# Reading the interface between a minibinder and a luciferase-like protein

The target is a bacterial luciferase-like domain-containing protein, possibly a single domain of it: MEFGLFMMPLHPPYRSYADAYDRDLDLLVEADRLGFHEAWIGEHLTERWENVPCPDLLIAKASAMTKNIKLATGITLLPIHNPVELAHRIAMLDHLTRGRFYWGIGHRAIPTDLALFGLDPKKGEEVREQAAEVLDIVLKIWANEGKFSYHGKYFDIEAPELDSVMERGLHMKPFQKPHPPIGVAATSIGSSSIKVAGSHGYIPMSSSNLAPKYLGDHWTTVEDAAAEAGQTTDRSQWRIGRDVFVAKTPDEARERARAVLGRNYIEHQRPNRLGSGLIQATKTDPNMSDDDLTVDYMMENIWIVGDPEECAERIRKLYEAVGGFGHLLAITQDPDDPQWEHECLQLLMEEVGPRVADLTGKA

The starting design is a 77-residue minibinder: MVDENEDYVKVFHFEFDGDEYIIVVVREEGRRRVFLFVKDDEGFGFYIAELEVTRPLDEVEEEVREMLERGEVPLPF

Predicted starting complex, target first:
Amino acid sequence: MEFGLFMMPLHPPYRSYADAYDRDLDLLVEADRLGFHEAWIGEHLTERWENVPCPDLLIAKASAMTKNIKLATGITLLPIHNPVELAHRIAMLDHLTRGRFYWGIGHRAIPTDLALFGLDPKKGEEVREQAAEVLDIVLKIWANEGKFSYHGKYFDIEAPELDSVMERGLHMKPFQKPHPPIGVAATSIGSSSIKVAGSHGYIPMSSSNLAPKYLGDHWTTVEDAAAEAGQTTDRSQWRIGRDVFVAKTPDEARERARAVLGRNYIEHQRPNRLGSGLIQATKTDPNMSDDDLTVDYMMENIWIVGDPEECAERIRKLYEAVGGFGHLLAITQDPDDPQWEHECLQLLMEEVGPRVADLTGKA
Amino acid sequence: MVDENEDYVKVFHFEFDGDEYIIVVVREEGRRRVFLFVKDDEGFGFYIAELEVTRPLDEVEEEVREMLERGEVPLPF
Repeated sequence: MEFGLFMMPLHPPYRSYADAYDRDLDLLVEADRLGFHEAWIGEHLTERWENVPCPDLLIAKASAMTKNIKLATGITLLPIHNPVELAHRIAMLDHLTRGRFYWGIGHRAIPTDLALFGLDPKKGEEVREQAAEVLDIVLKIWANEGKFSYHGKYFDIEAPELDSVMERGLHMKPFQKPHPPIGVAATSIGSSSIKVAGSHGYIPMSSSNLAPKYLGDHWTTVEDAAAEAGQTTDRSQWRIGRDVFVAKTPDEARERARAVLGRNYIEHQRPNRLGSGLIQATKTDPNMSDDDLTVDYMMENIWIVGDPEECAERIRKLYEAVGGFGHLLAITQDPDDPQWEHECLQLLMEEVGPRVADLTGKA
Repeated sequence: MVDENEDYVKVFHFEFDGDEYIIVVVREEGRRRVFLFVKDDEGFGFYIAELEVTRPLDEVEEEVREMLERGEVPLPF
């Protein structure tokens, strides 16, 4: 099993921006030291609990402080970006990381982020269409040889052929060829977003606390889309996100998980997921009431909480239930005492990892 | 039937001015919180605001509708 971080990142609103970013960077440095494979960093402009407006800046700073960890957007909100600027910024970031960059993409944003850019959050199909055009333009800019012309529904772009003397034009290409690996995140039951991963051979990420049945449905969607498009699939490339809290004893793990995961769930995630409809993906039985989705339910059925032996057993059960996967993404939670999360990551890599080393997602 | 003095979760759907809204009411540890969402054309609920709603649970939808009518909700559209 490869381990990574999924960093929305959650920070309670009483945390200052500077302290939150220092904690994020310290956690990335520790994860790199411990041998975590990757970290995916979210983009949010108007959400106080998720306060990284430009993950590219955090990734650029972290790249100078780390040696091996892959640094990734999880995800770039395609429809709020100008595609010409985005193509150059992402290419520059790929050079700054010297190929340690993964590009996570998506289109679903909070309504206030979309509104700042004149997008109607109620028109999800148009937002998705604009996101697809932004992506298409970025990929075509990177693949471009010579004169560039694009006339779409949302953007019109003309650029001259690269000047042979001054080399003025669309000259910049990414460090990685043909571009950074692209990841696609999916958070809902029957998500059509993960279909894009199958259709294009992108990295599929089931990045939320989905019940195993709906995770299995995500992979089936990836396989079906890949078959239709003539792509191949590889379960070792499938990322599954979970809230994780490992401690030295079962009682300590549950106490800390309640204080941190429980706090964030009650204060922020549960009310948001109830209103979005995303909470339904956490039901192991679709006939459960919303009242049944307590902290105790999540801790016992969805979260990976315990001592190293219990957490290894929960990872193995999840692996078997979904038919195998190669990457577990631990969702970061910002405990008030940062040593709780640093110890959790240390136990995850040093104690849990060896117990699940056989779980690779390989046939 | 929900006992308003106990912990509970209640989700309401209602239509206002051509849009579908979702109200989430959560009571936990003696505190009631009320959240408003709007549905997109794919059925996904987008968060708008936490509202100060004072009426009993069976009147929450009416109070929220009145707030929308008066322009007291910070809509991002």

Every structure and binding effect here is computed rather than measured. Residues numbered above 100 belong to the target, and the rest, including all mutations, to the binder.

The binder lays four strands against two regions of the target. On one side, V9, V24, F35 and F37 cover the helical stretch from P271 to G275, while E28 pairs with R270, and R31 and R33 with E267. On the other, D19, V38, D40 and F77 surround K122, and the loop carrying D41 and E42 meets the helix at G124 and E125. On strand 4, F44 lies against R108, S276 and L278, G45 makes a main-chain hydrogen bond with S276, and F46 rests on P111 and P121.

Each mutant is built on the best design so far, the incumbent, and compared with it.

## 1. Y8F/D19G

At first pass, Y8F/D19G seems to hurt predicted binding. Position 8 only grazes D291 with either ring, but glycine at 19 gives up the salt bridge and packing with K122. D41 also loses its hold on K122 through G124, which a new E42–R108 salt bridge apparently cannot offset. The starting design stays.

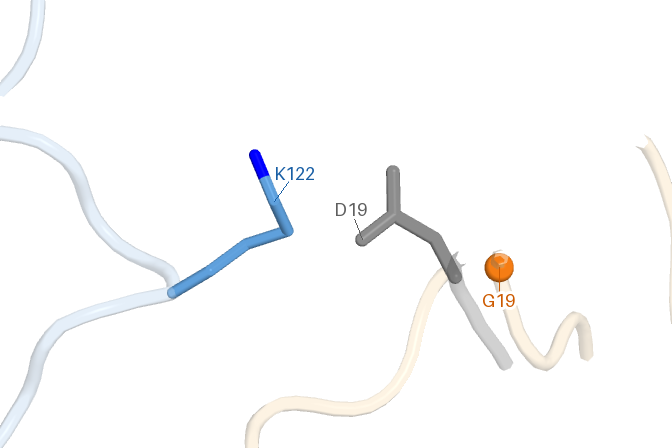
D19G beside target K122, with the old side chain gray, the new residue orange and the target blue. Dashes in these pictures mark polar contacts in a single prediction; the description keeps to bonds found in a majority of the models.

## 2. V9I/I22V

Following V9I/I22V, the target is predicted to be bound better than by the incumbent. On strand 1, I9 keeps the L274 contact and the backbone hydrogen bond to D291, and now reaches R270 and D290. Position 22 skims G275 either way, so fuller packing at 9 is the likelier cause, though it is not isolated. Both mutations carry forward.

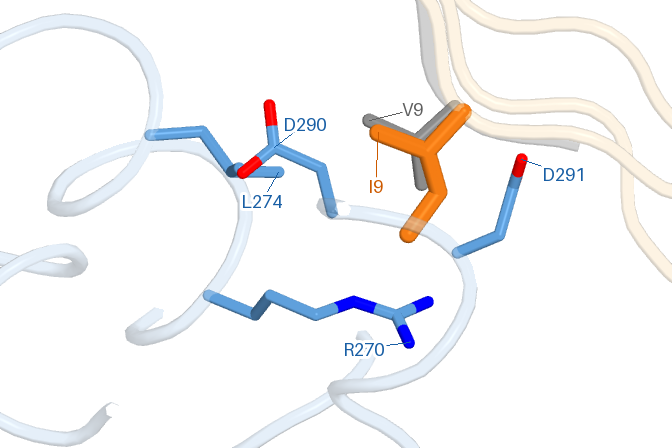
V9I with target R270, L274, D290 and D291.

## 3. F44D/F46Y

Against the incumbent, F44D/F46Y likely loses heavily on computed binding. D44 forms a salt bridge with R108 but abandons S276 and L278, while Y46 shifts from P121 toward R108 and A109. Lost nonpolar packing at either position could be responsible, and neither mutation is kept.

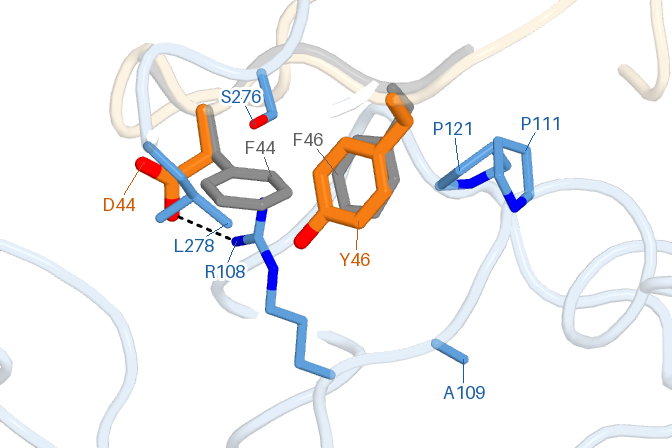
F44D/F46Y with target R108, P111, P121, S276 and L278.

## 4. D7P/V26I/F46N

The predicted effect of D7P/V26I/F46N on binding is favorable. On strand 2, I26 settles onto P271 and L274, where valine hardly reached the target. N46 stays on P111 and swaps ring packing on P121 for a hydrogen bond to its backbone. Either change could help, while loop position 7 makes no lasting contact. All three enter the incumbent.

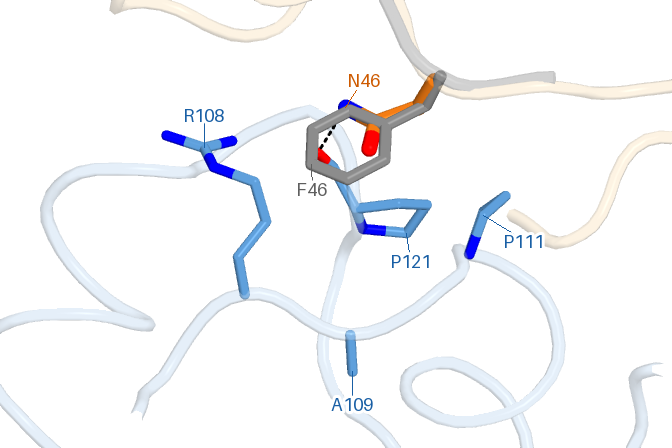
F46N with target R108, A109, P111 and P121.

## 5. F12I/F44M

F12I/F44M looks roughly neutral for predicted binding. Position 12 is off the interface, and M44 retains R108 and L278 while releasing S276. A flexible hydrophobic chain seems able to stand in for the ring. The incumbent is unchanged.

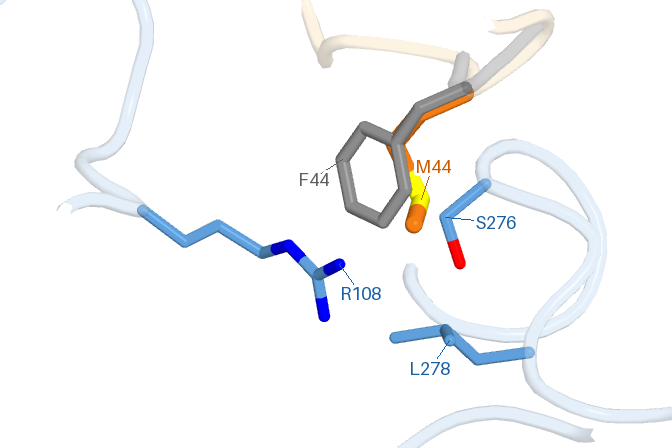
F44M with target R108, S276 and L278.

## 6. F16H/D58R

With F16H/D58R, the target is expected to be bound about as well as before. Neither position 16 on strand 1 nor loop position 58 engages the target in either form, which fits the tie. Neither mutation is retained.

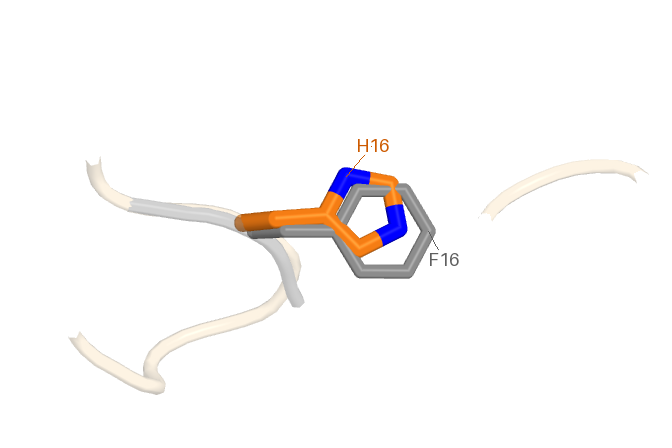
F16H, with no target residue near enough to draw.

## 7. F35A/N46Y

F35A/N46Y is predicted to lose to the incumbent by a wide margin. Alanine on strand 3 leaves P271 without its aromatic partner. Y46 spreads over R108, A109, P111 and P121, hydrogen bonding to R108 instead of the P121 backbone. The E267 salt bridges and the D41–K122 main-chain bond also go. Tyrosine at 46 again accompanies a large loss, but F35A could equally explain it. Both are dropped.

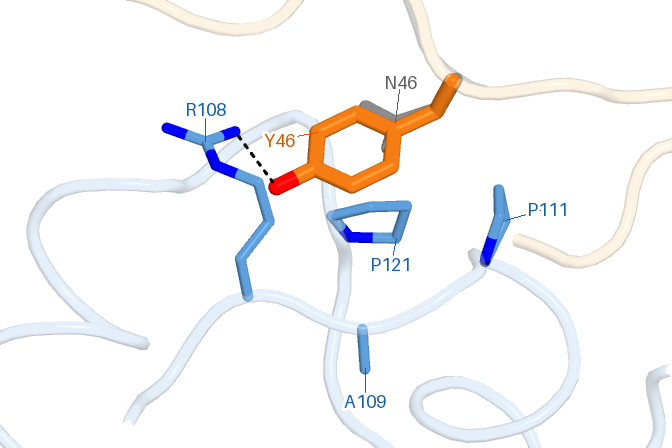
N46Y with target R108, A109, P111 and P121.

## 8. I9N/F35I/F44Y

The modelled effect of I9N/F35I/F44Y on binding is strongly detrimental. N9 keeps only its backbone bond to D291, I35 scarcely reaches P271, and I26 slips off L274, although V11 moves onto it. Since Y44 preserves the phenylalanine's contacts, I suspect the thinner hydrophobic cover on the target helix. The incumbent stands.

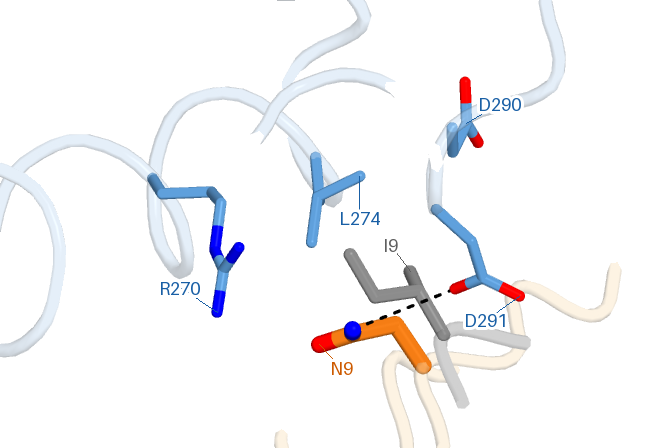
I9N with target R270, L274, D290 and D291.

## 9. D41I/E42T

D41I/E42T appears to hurt predicted binding badly. D41 hydrogen bonds to the backbone of K122, G124 and E125, whereas I41 merely brushes K122. T42 forfeits the R128 salt bridge, and N46 loses its bond to P121. Stripping this loop of its polar anchors plausibly accounts for the loss, and the mutant is discarded.

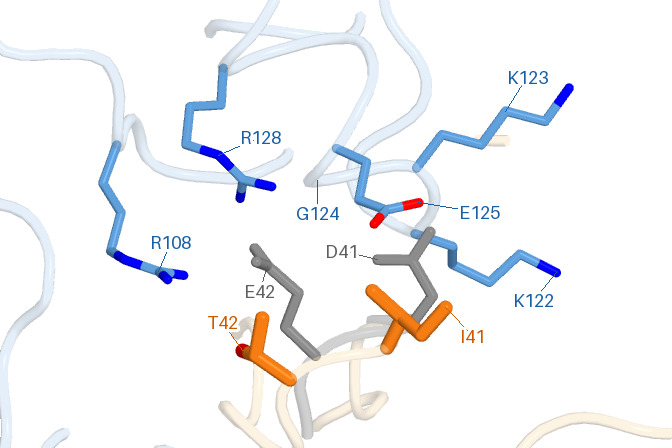
D41I/E42T with target R108, K122 through E125, and R128.

## 10. Y8H/I26M/D41N

After Y8H/I26M/D41N, the target is predicted to be bound far more weakly. H8 remains marginal, M26 loses L274, and the E267 salt bridges disappear. N41 keeps the aspartate's backbone bonds, adds a bond to E126 and removes a like charge near E125, so its contacts do not explain the drop. A carboxylate may suit the start of a helix better than an amide, but that effect cannot be separated from I26M. Nothing carries forward.

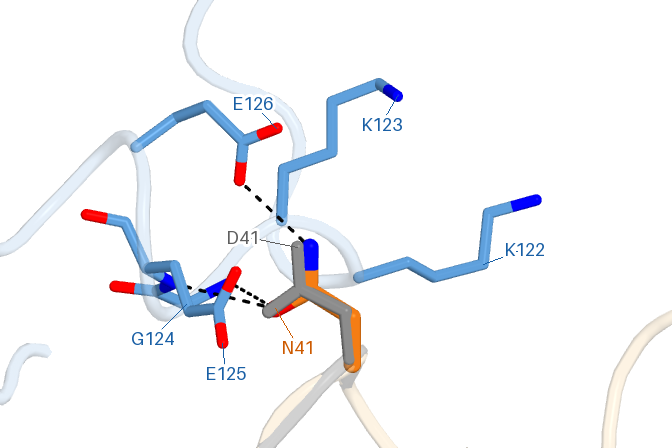
D41N with target K122 through E126.

## 11. F44M/N46H

Against the incumbent, F44M/N46H likely ties on computed binding. M44 again holds R108 and L278. H46 stays on P111 without the hydrogen bond to P121, and D40 loses a salt bridge to R108, suggesting that neither polar link is essential. The incumbent remains.

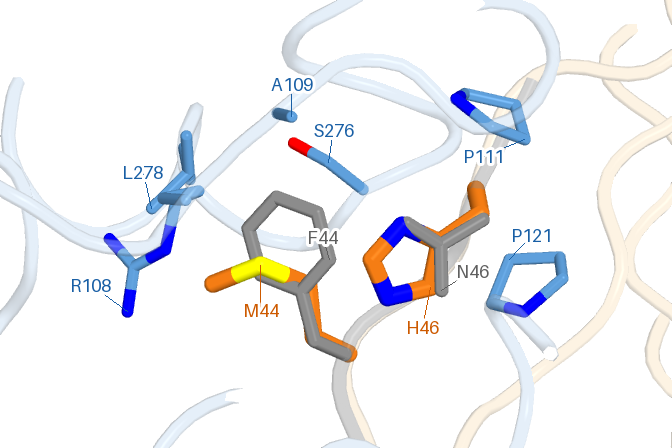
F44M/N46H with target R108, P111, P121, S276 and L278.

## 12. N5D/N46L

N5D/N46L has a favorable effect on predicted binding. Loop position 5 stays clear of the target, while L46 trades the hydrogen bond for packing across P111, P121 and K122. Proline rings and a lysine's aliphatic stem offer a nonpolar surface that probably suits leucine.

Nearby, E42 gains a salt bridge to R108, F44 reaches S188 and P76 meets T112. The E267 salt bridges vanish here too, so their absence alone is unlikely to explain the earlier losses. Both mutations are adopted.

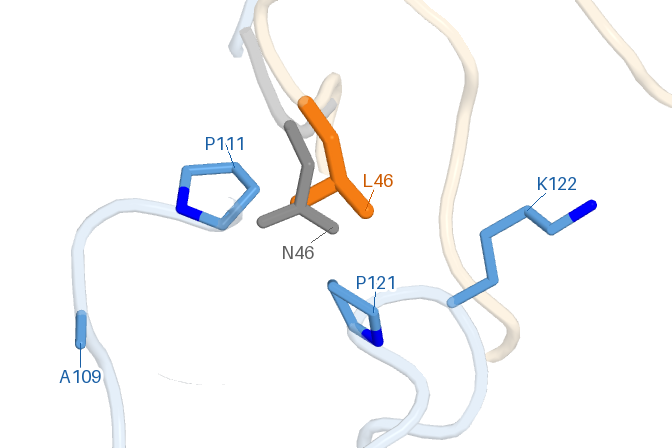
N46L with target A109, P111, P121 and K122.

## 13. Y21W/F44Q

Y21W/F44Q seems to leave predicted binding about where it is. Position 21 has no stable contact with either ring. Q44 replaces packing on R108, S188 and L278 with a hydrogen bond to R108 and contact with S276, apparently a fair exchange. The incumbent keeps Y21 and F44.

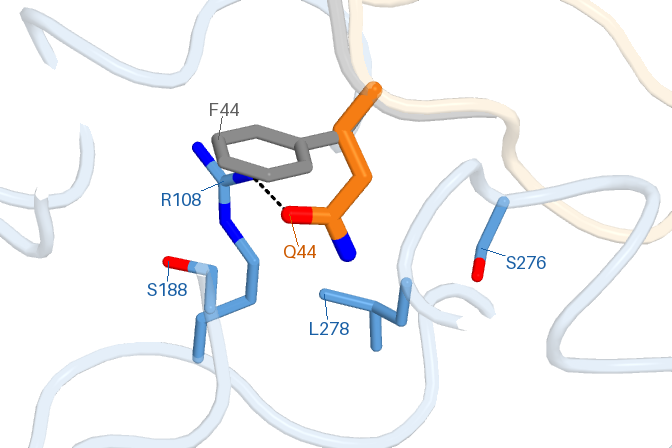
F44Q with target R108, S188, S276 and L278.

## 14. Y8R/F44R/F77L

Following Y8R/F44R/F77L, the target is expected to be bound less well. L77 covers P111 and P121, as F77 does in the incumbent. R8 gains hydrogen bonds to D291 but sits near R270, and R44 lies against R108. Repulsion at either new arginine is a reasonable explanation, and the mutant is set aside.

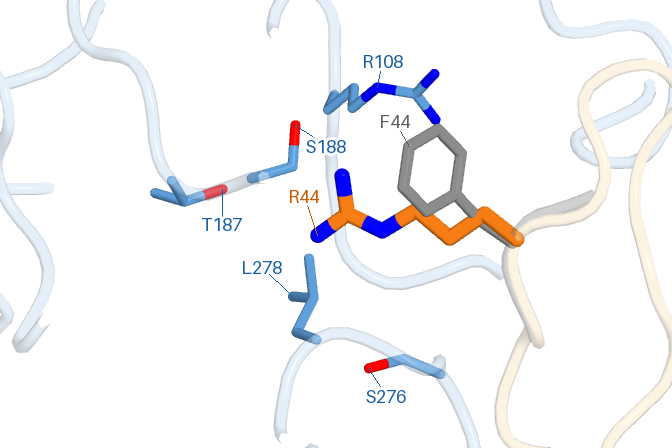
F44R with target R108, T187, S188, S276 and L278.

## 15. E28R/L46F

E28R/L46F likely falls far behind the incumbent on modelled binding. Reversing the charge at 28 breaks the R270 salt bridge and leaves the arginine resting on I266. F46 keeps both prolines but touches R108 in place of K122, while F44 leaves S188 and F77 leaves P111. Both mutations may contribute, and neither is kept.

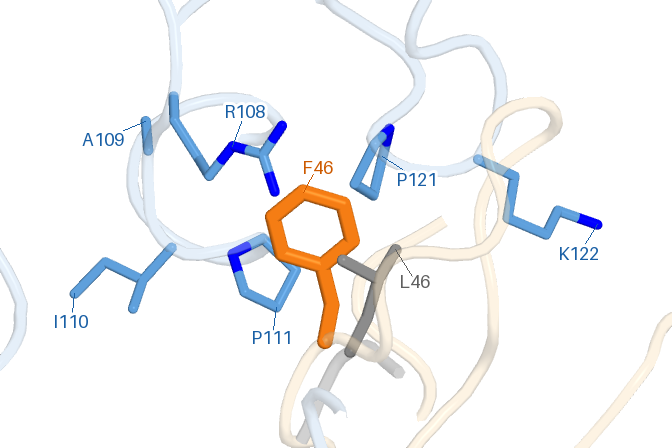
L46F with target R108 through P111, P121 and K122.

## 16. Y8M/D41E/L46F

The computed effect of Y8M/D41E/L46F on binding is detrimental. M8 gains contact with D291, and E41 reproduces the aspartate's interactions, although E42 comes off E125. F46 again lacks K122, with the same shifts at F44 and F77. That recurrence points toward L46F without clearing the other two. The incumbent holds.

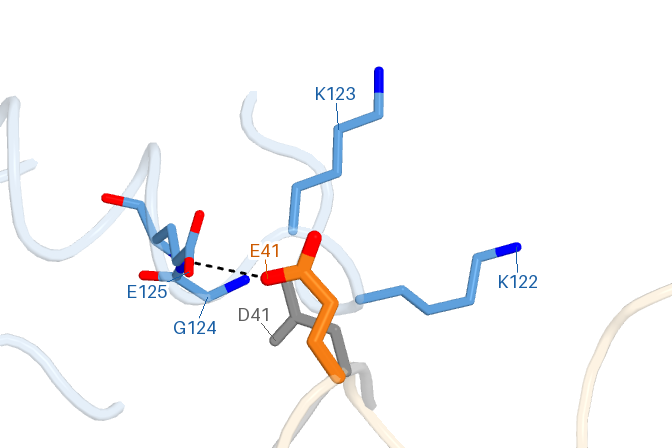
D41E with target K122 through E125.

## 17. D3S/F44M

D3S/F44M appears about neutral for predicted binding. Loop position 3 does not engage the target, and M44 gives up S188 but keeps R108 and L278, consistent with its earlier ties. The mutations are not taken up.

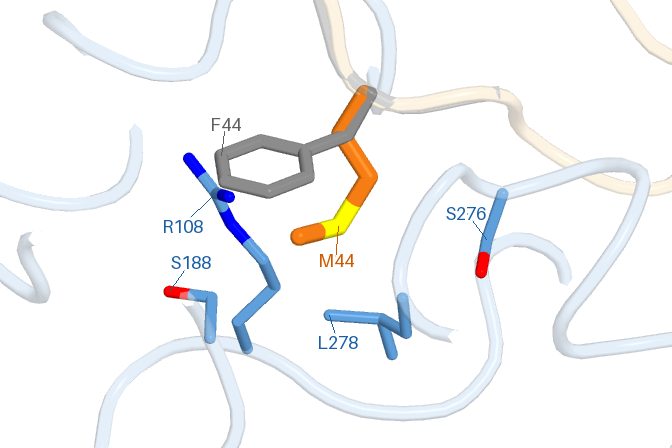
F44M with target R108, S188, S276 and L278.

## What this target wants from a binder

The best design is mutant 12, which carries N5D/D7P/V9I/I22V/V26I/F46L relative to the start: MVDEDEPYIKVFHFEFDGDEYVIVVIREEGRRRVFLFVKDDEGFGLYIAELEVTRPLDEVEEEVREMLERGEVPLPF

It is predicted to bind far better than the starting design, and its interface is modelled with confidence.

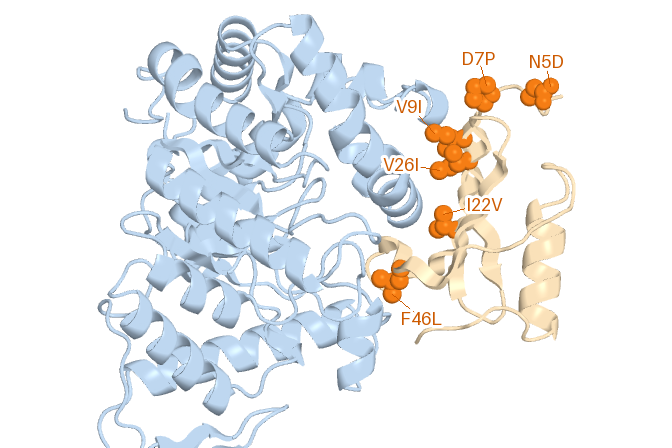
The final complex, with the target pale blue, the binder pale orange and side chains that differ from the start as orange spheres.

Along the target helix from R270 to G275, the predictions favor full hydrophobic cover: isoleucine at binder positions 9 and 26, alongside V24, F35 and F37, with an acidic E28 facing R270. Mutants that shrink 35, make 9 polar, put methionine at 26 or reverse the charge at 28 all fare much worse, though each carries other changes. The salt bridges to E267 look dispensable.

Around K122 and the helix that follows, they favor acidic residues: D19 for K122, D40 and E42 for the arginines R108 and R128, and aspartate at 41 against the target backbone. Every mutant replacing D19, D41 or E42 loses ground, again always with other mutations present.

On strand 4, where G45 bonds to the S276 backbone, they favor leucine at 46, sharing P111 and P121 with F77; phenylalanine and tyrosine at 46 look best avoided. Position 44 is more permissive, accepting phenylalanine, methionine or glutamine. Mutants with either aspartate or arginine there are predicted to bind worse, so an uncharged side chain is the safer choice at that position.